# Nanobody substitutions against a putative HsdR subunit

The target was a putative type I site-specific deoxyribonuclease of the HsdR family, from Bacillaceae, possibly a single domain of it.

Target sequence: MIPNRLQYPFYQLFQQLLPDEEHKDAIDALTHLVTDIIAEESLAIDWVNKEDVKREMRKKIKKQLRASIIPKDQLESVTQQIMSLAMVHYKR

Starting nanobody, numbered sequentially: QVQLQESGGGLVQAGGSLRLSCAASGSISRIISMGWYRQAPGKQRELVAVIFLSAKRYADSVKGRFTISRDNAKNTVYLQMDSLRPEDTAVYYCNANAASKDVEEYWGQGTQVTVSS

Here is the predicted structure of the unmutated complex.
């Protein structure tokens, strides 16, 4: 994929987590999975200040990461990094 | 609505090899990852290997000895187990995760692998 401006920070995160060149399809898929969730959940106005929206977004992201390839011991840390990027780049 | 059928387990001497197969059927277009877990008597089920597209991950205890692979035409995932040890003795379970609005997890019934010394 060629990530757009909103996707690029997440694409970079997954590149760092999966550095082998043979993982490109996995990086592309994780980027789409995560940004699709964020795009949908961030439709709520002022969602960065709404704990129920943030909690649901975090839950959905963590489930997708667990179902893919992300190591269990990195799951909380990676989820938090994704949430931080979402709050900066998908603010509404 | 995904069915997983394991095969290939059995009795083998230490140092030997086995190949496990897991055929997926049903609503398989939504599967995003497949893998193998194992459970020895009195122990918790542990991850052995997972495949997600071209990415693969292994438990440290099997790295270099086990290889996960996928045949997309047959919707089948394999676990090639080489240099088997008595501590590899366990019931091996196929696992699949399917994407929908949520993630759905599926398990096979398990296949026994017994490694004699």
């Amino acid at each position: 994929m060629i990530p757009n401006r909103l996707q690029y920070p997440f694409y970079q995160l997954f590149q760092q987590l999966l550095p082998d060149e043979e993982h490109k399809d996995a990086i592309d898929a994780l980027t789409h999975l995560v940004t699709d969730i964020i795009a949908e959940e961030s439709l709520a106005i002022d969602w960065v200040n709404k704990e129920d929206v943030k909690r649901e977004m975090r839950k959905k992201i963590k489930k997708q990461l667990r179902a893919s390839i992300i190591p269990k011991d990195q799951l909380e840390s990676v989820t938090q990094q994704i949430m931080s990027l979402a709050m900066v780049h998908y603010k509404r | 609505q995904v069915q997983l059928q394991e095969s290939g387990g059995g009795l083998v001497q230490a140092g030997g090899s086995l190949r496990l197969s897991c055929a997926a059927s049903g609503s398989i277009s939504r599967i995003i990852s497949m893998g193998w877990y194992r459970q020895a008597p009195g122990k918790q089920r542990e991850l052995v290997a997972v495949i997600f597209l071209s990415a693969k991950r292994y438990a440290d205890s099997v790295k270099g000895r086990f290889t996960i692979s996928r045949d997309n035409a047959k919707n089948t995932v394999y676990l090639q187990m080489d240099s088997l040890r008595p501590e590899d003795t366990a019931v091996y379970y196929c696992n699949a995760n399917a994407a929908s609005k949520d993630v759905e997890e599926y398990w096979g019934q398990g296949t026994q692998v017994t490694v004699s010394s």

All structures and outcomes here are model predictions, plausible but untested by experiment.

## CDR2 and its neighbouring loops

The first mutant carried R57Y. In the nanobody's CDR2, R57 had hydrogen-bonded to the backbone of target I69 and rested against I69 and P71. The mutant ranked lower and could not be placed reliably. Tyrosine probably could not reproduce arginine's flexible reach to that backbone.

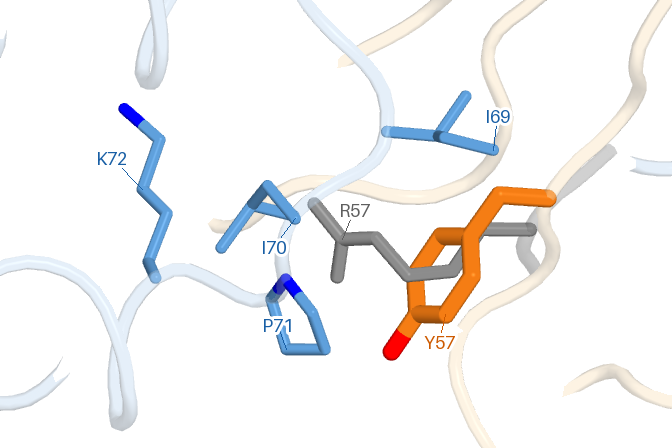
R57Y near target I69, I70 and P71, with the old side chain gray, the new one orange and target residues blue. Each close-up shows one of several predicted models, with close polar atoms joined by dashes; the discussion ignores those that don't recur across predictions.

F52W enlarged a ring that lay against the target's A26, A29, L30, S68 and I69. The ranking held level, so the parent sequence stayed. Tryptophan kept all but I69, while binder L53 and S54 lost target D25 and the K56 backbone gained a hydrogen bond to target H23. The patch apparently tolerated a larger ring without rewarding it.

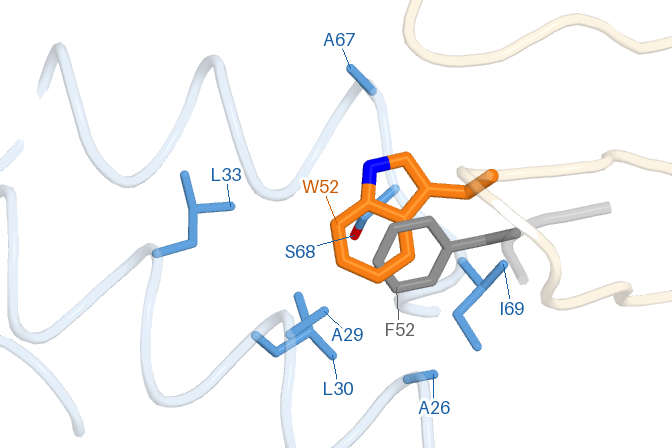
F52W among target A26, A29, L30, S68 and I69.

Next came S33N, R57Y and V103Y together. Besides the R57 contacts, these involved a hydrogen bond from S33 to the target's A67 backbone and the packing of V103 against target K63, Q64 and A67. Computed binding fell sharply, and no dependable pose emerged. R57Y had already hurt alone, and the other two larger side chains may have added crowding.

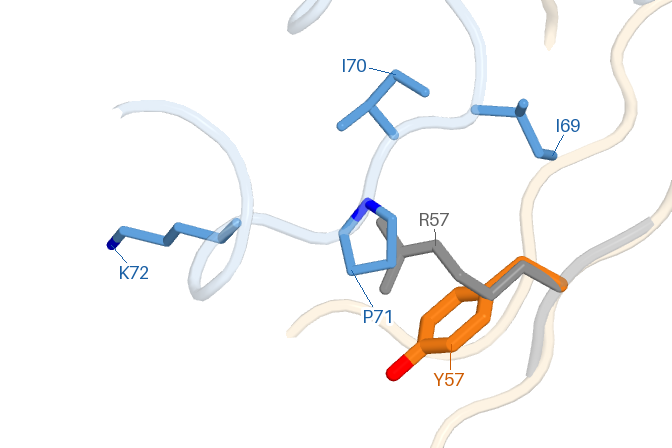
R57Y near target I69 and P71, with the mutant laid onto the earlier design's pose.

In CDR3, N97Y and V103D replaced an asparagine touching target A67 and the valine beside it. This mutant ranked far worse, with its position on the target uncertain. Putting a charge in place of valine's nonpolar contact could have been costly, though this pair alone could not show that.

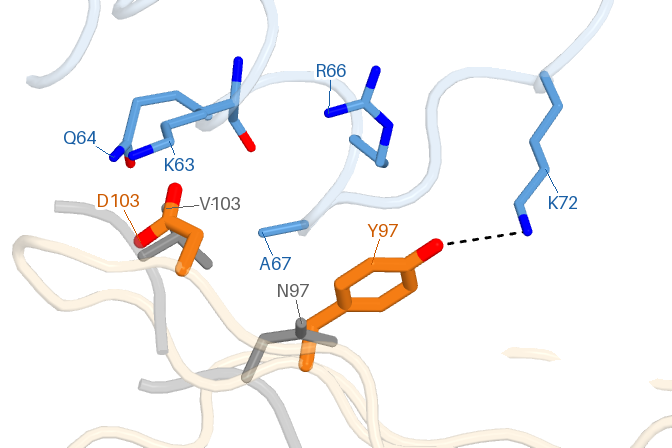
N97Y and V103D beside target K63, Q64, R66 and A67.

F52L and L53V shrank both the central ring and the leucine lying against target D25. The mutant underperformed badly in silico and had no convincing pose. The smaller side chains may have left too little surface against the target helix.

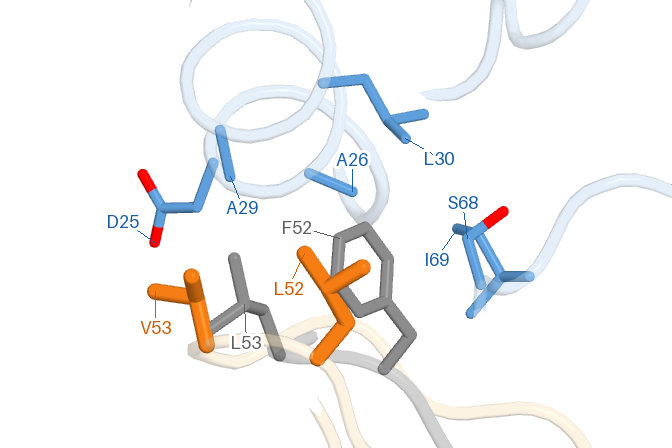
F52L and L53V facing target D25, A26, A29 and L30.

A55F put a ring where alanine had nestled against the target's H23 and I69. It ranked lower, and the model could not settle on a placement. The space was probably too tight for phenylalanine.

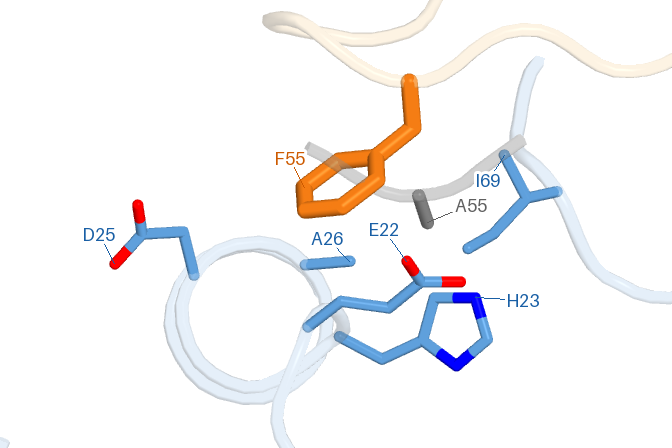
A55F near target H23 and I69.

## Around target A67 and H23

N97Y was then tested alone, again replacing the asparagine against target A67. Computed binding went up, and this became the parent sequence. Tyrosine reached target R66 as well as A67, plausibly offering a broad face to arginine's long side chain, although binder V103 lost target Q64 and A67. The result pointed to V103D as the liability in the earlier pair.

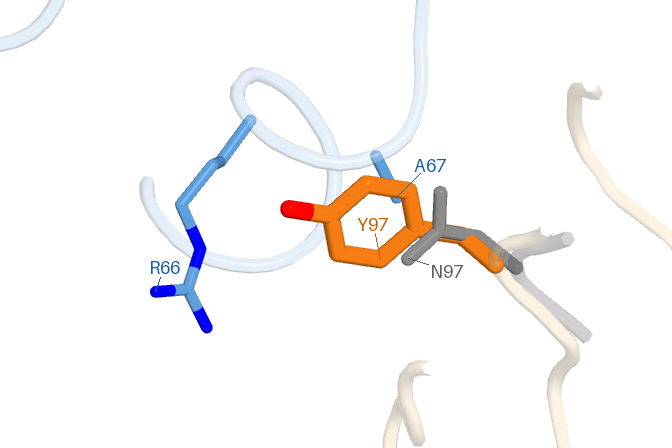
N97Y beside target R66 and A67.

F52Y and A55S each added a hydroxyl, one to the ring then touching target A26, L30, S68 and I69, the other to the alanine by target H23 and I69. The pair outperformed the parent sequence in silico, and both were carried forward. S55 kept alanine's contacts and hydrogen-bonded to H23, while Y52 lost L30 and binder D102 no longer leaned on target K63. The new hydrogen bond was an attractive explanation, but neither substitution was tested separately.

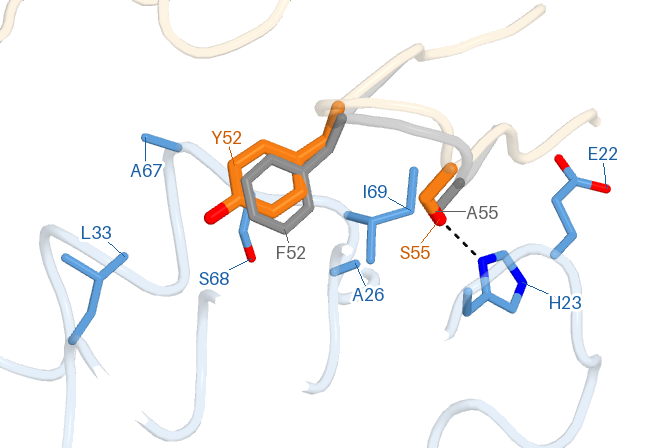
F52Y and A55S with target H23, A26, S68 and I69.

In CDR1, I28T changed a residue with no lasting target contact, and I32L one that touched target A67. The ranking barely moved, and neither was kept. Leucine still met A67, a like-for-like hydrophobic exchange, and T28 stayed clear. Small contact gains elsewhere came with the loss of binder V50 against target I69.

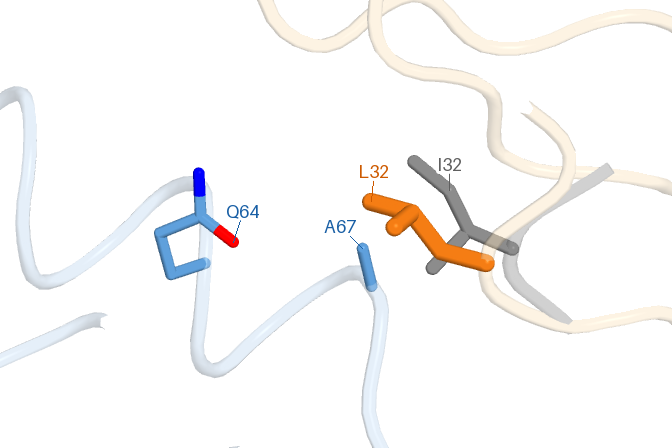
I32L near target Q64 and A67.

L53F replaced the leucine against target D25, and A99L an alanine without a steady partner. The modelled interaction was about as strong as before, leaving the parent sequence in place. F53 lay against target A29 instead, and L99 only grazed target L33 and Q64. Binder Y52 and V103 picked up contacts too, without evident benefit.

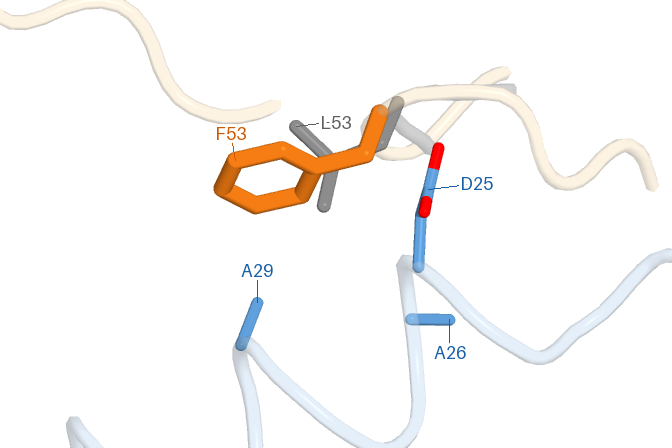
L53F beside target D25, A26 and A29.

K101S removed a CDR3 lysine that had no persistent contact with the target. The mutant ranked about the same and was set aside. Serine made no steady contact either, suggesting that this position mattered little.

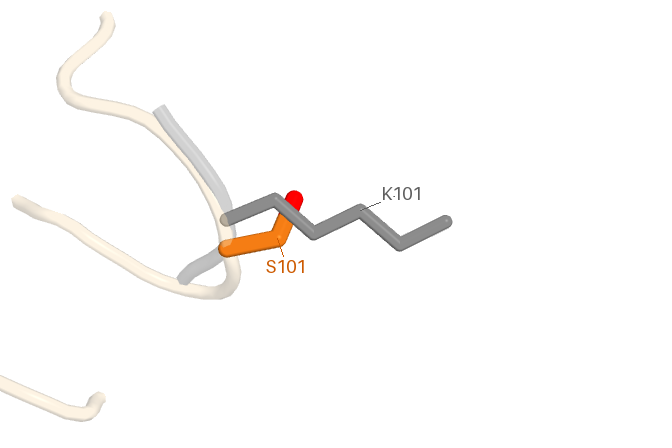
K101S, with no target residue close enough to draw.

## The D25 helix and the flanking contacts

L53N, S54Q and Y97D altered the leucine against target D25, the serine hydrogen-bonded to D25, and the tyrosine covering target R66 and A67. The modelled interaction became much weaker, with no trustworthy pose. Losing two broad packing side chains probably outweighed any attraction between D97 and R66, but the blame could not be divided.

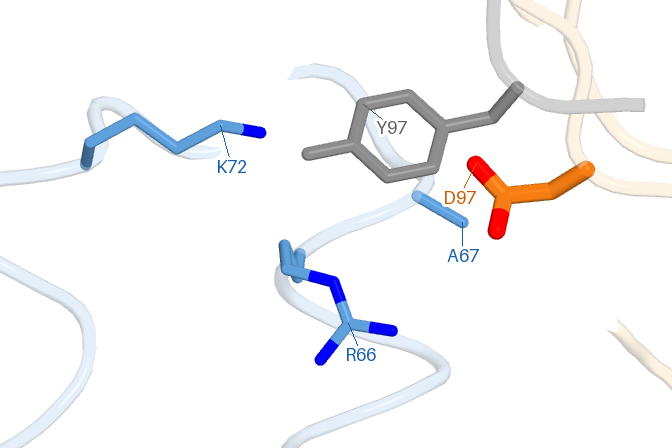
Y97D near target R66, A67 and K72.

I32L, L53F and A99L were then combined, replacing the isoleucine at target A67, the leucine at target D25 and the unengaged alanine. This mutant ranked higher and became the parent sequence. L32 kept A67, F53 spanned D25 and A29, and L99 brushed target L33 and Q64. Binder Y52 gained A67 and V103 gained target K63 and Q64, while V50 lost target I69. Several small packing gains may have added up, though the contacts did not clearly explain why these substitutions had been neutral in their earlier pairings.

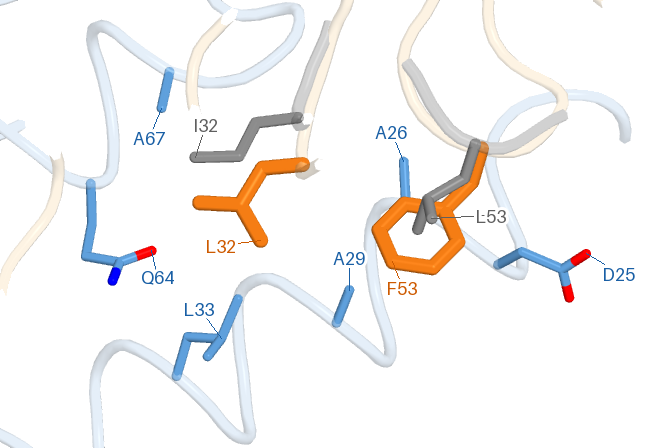
L53F and I32L with target D25, A29, Q64 and A67.

S54D replaced a serine hydrogen-bonded to the target's E22 backbone. Computed binding was essentially unchanged, and serine stayed. Aspartate touched target H23 and D25 and hydrogen-bonded to the backbone of K24, D25 and A26, as suits the start of a helix. That gain was perhaps cancelled by the like charge of D25 and the loss of binder K56's backbone bond to E22.

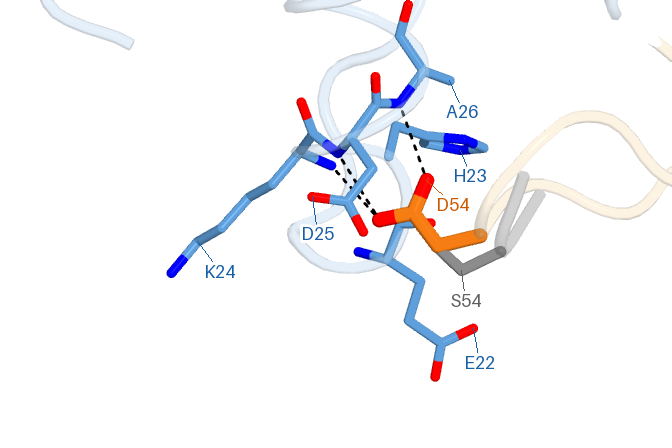
S54D beside target H23, K24, D25 and A26.

Y52W and F53E changed the ring touching target A26, L30, A67, S68 and I69 and the one across target D25 and A29. The mutant ranked far lower. W52 traded A67 for A29, and E53 kept only A29. Binder S55, K56 and V103 also lost contacts. Tryptophan had been tolerated in an earlier background, so suspicion fell on glutamate, which removed a ring and brought negative charge toward an acidic stretch.

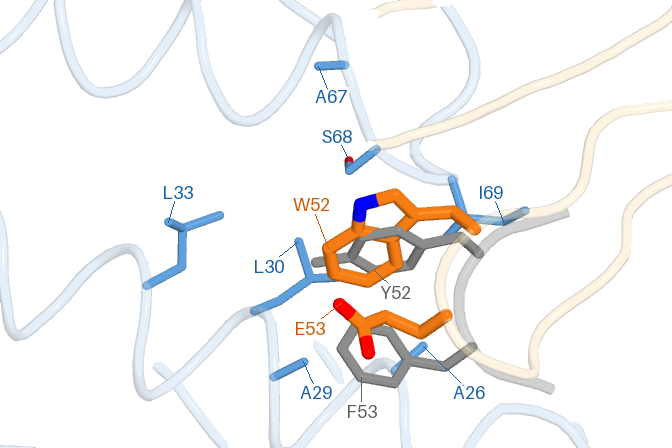
Y52W and F53E facing target A26, A29, L30 and I69.

S33Q and S55N enlarged the serines hydrogen-bonded to the target's A67 backbone and H23 respectively. The mutant underperformed in silico and was dropped. Q33 touched A67 and bonded to the backbone at both A67 and S68, while N55 kept H23 and added a bond to target D25. The binder's S54 backbone also gained D25, but K56 lost target E22. These richer contacts did not explain the decline, though both sites may simply prefer small residues.

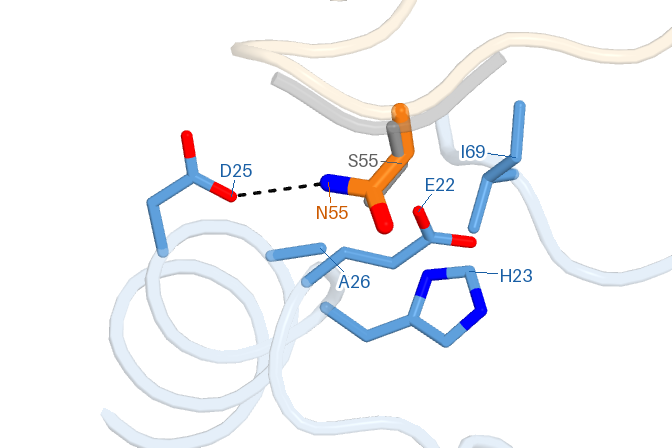
S55N near target H23, D25 and I69.

## What the target wants from a binder

The best design carried I32L, F52Y, L53F, A55S, N97Y and A99L. It ranked far above the start and had a confidently predicted interface.

Final sequence: QVQLQESGGGLVQAGGSLRLSCAASGSISRILSMGWYRQAPGKQRELVAVIYFSSKRYADSVKGRFTISRDNAKNTVYLQMDSLRPEDTAVYYCNAYALSKDVEEYWGQGTQVTVSS

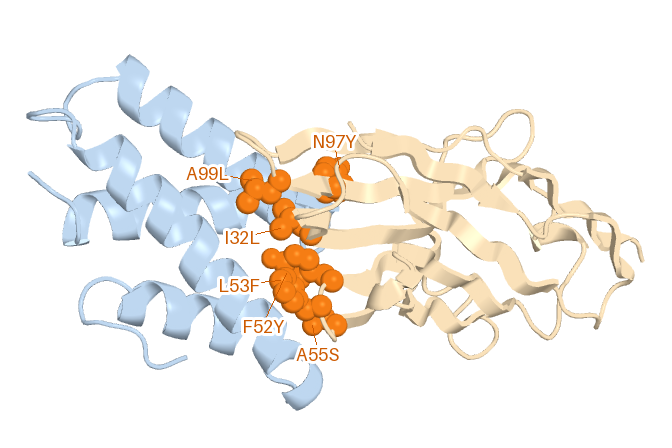
The final complex, with the target pale blue, the nanobody pale orange and side chains that differ from the start as orange spheres.

The predictions favored an interface centred on CDR2. They preferred an aromatic ring at binder position 52 against target A26, L30 and A67–I69, with leucine or phenylalanine at 53 over D25 and A29. Short side chains suited 54 and 55 near target E22 and H23, and arginine suited 57 at the I69 backbone.

Around target A67, the favored nanobody had an aliphatic residue at 32, serine at 33 and tyrosine at 97 reaching R66. V103 lay against target K63 and Q64, and D102 formed a salt bridge with K63, although D102 was never varied.

The predictions argued against a ring at 55 or tyrosine at 57. Less directly, since these came in combinations, they discouraged acidic residues at 53, 97 or 103, shrinking 52 and 53 together, and enlarging the serines at 33 and 55. Extra hydrogen bonds alone did not ensure stronger computed binding.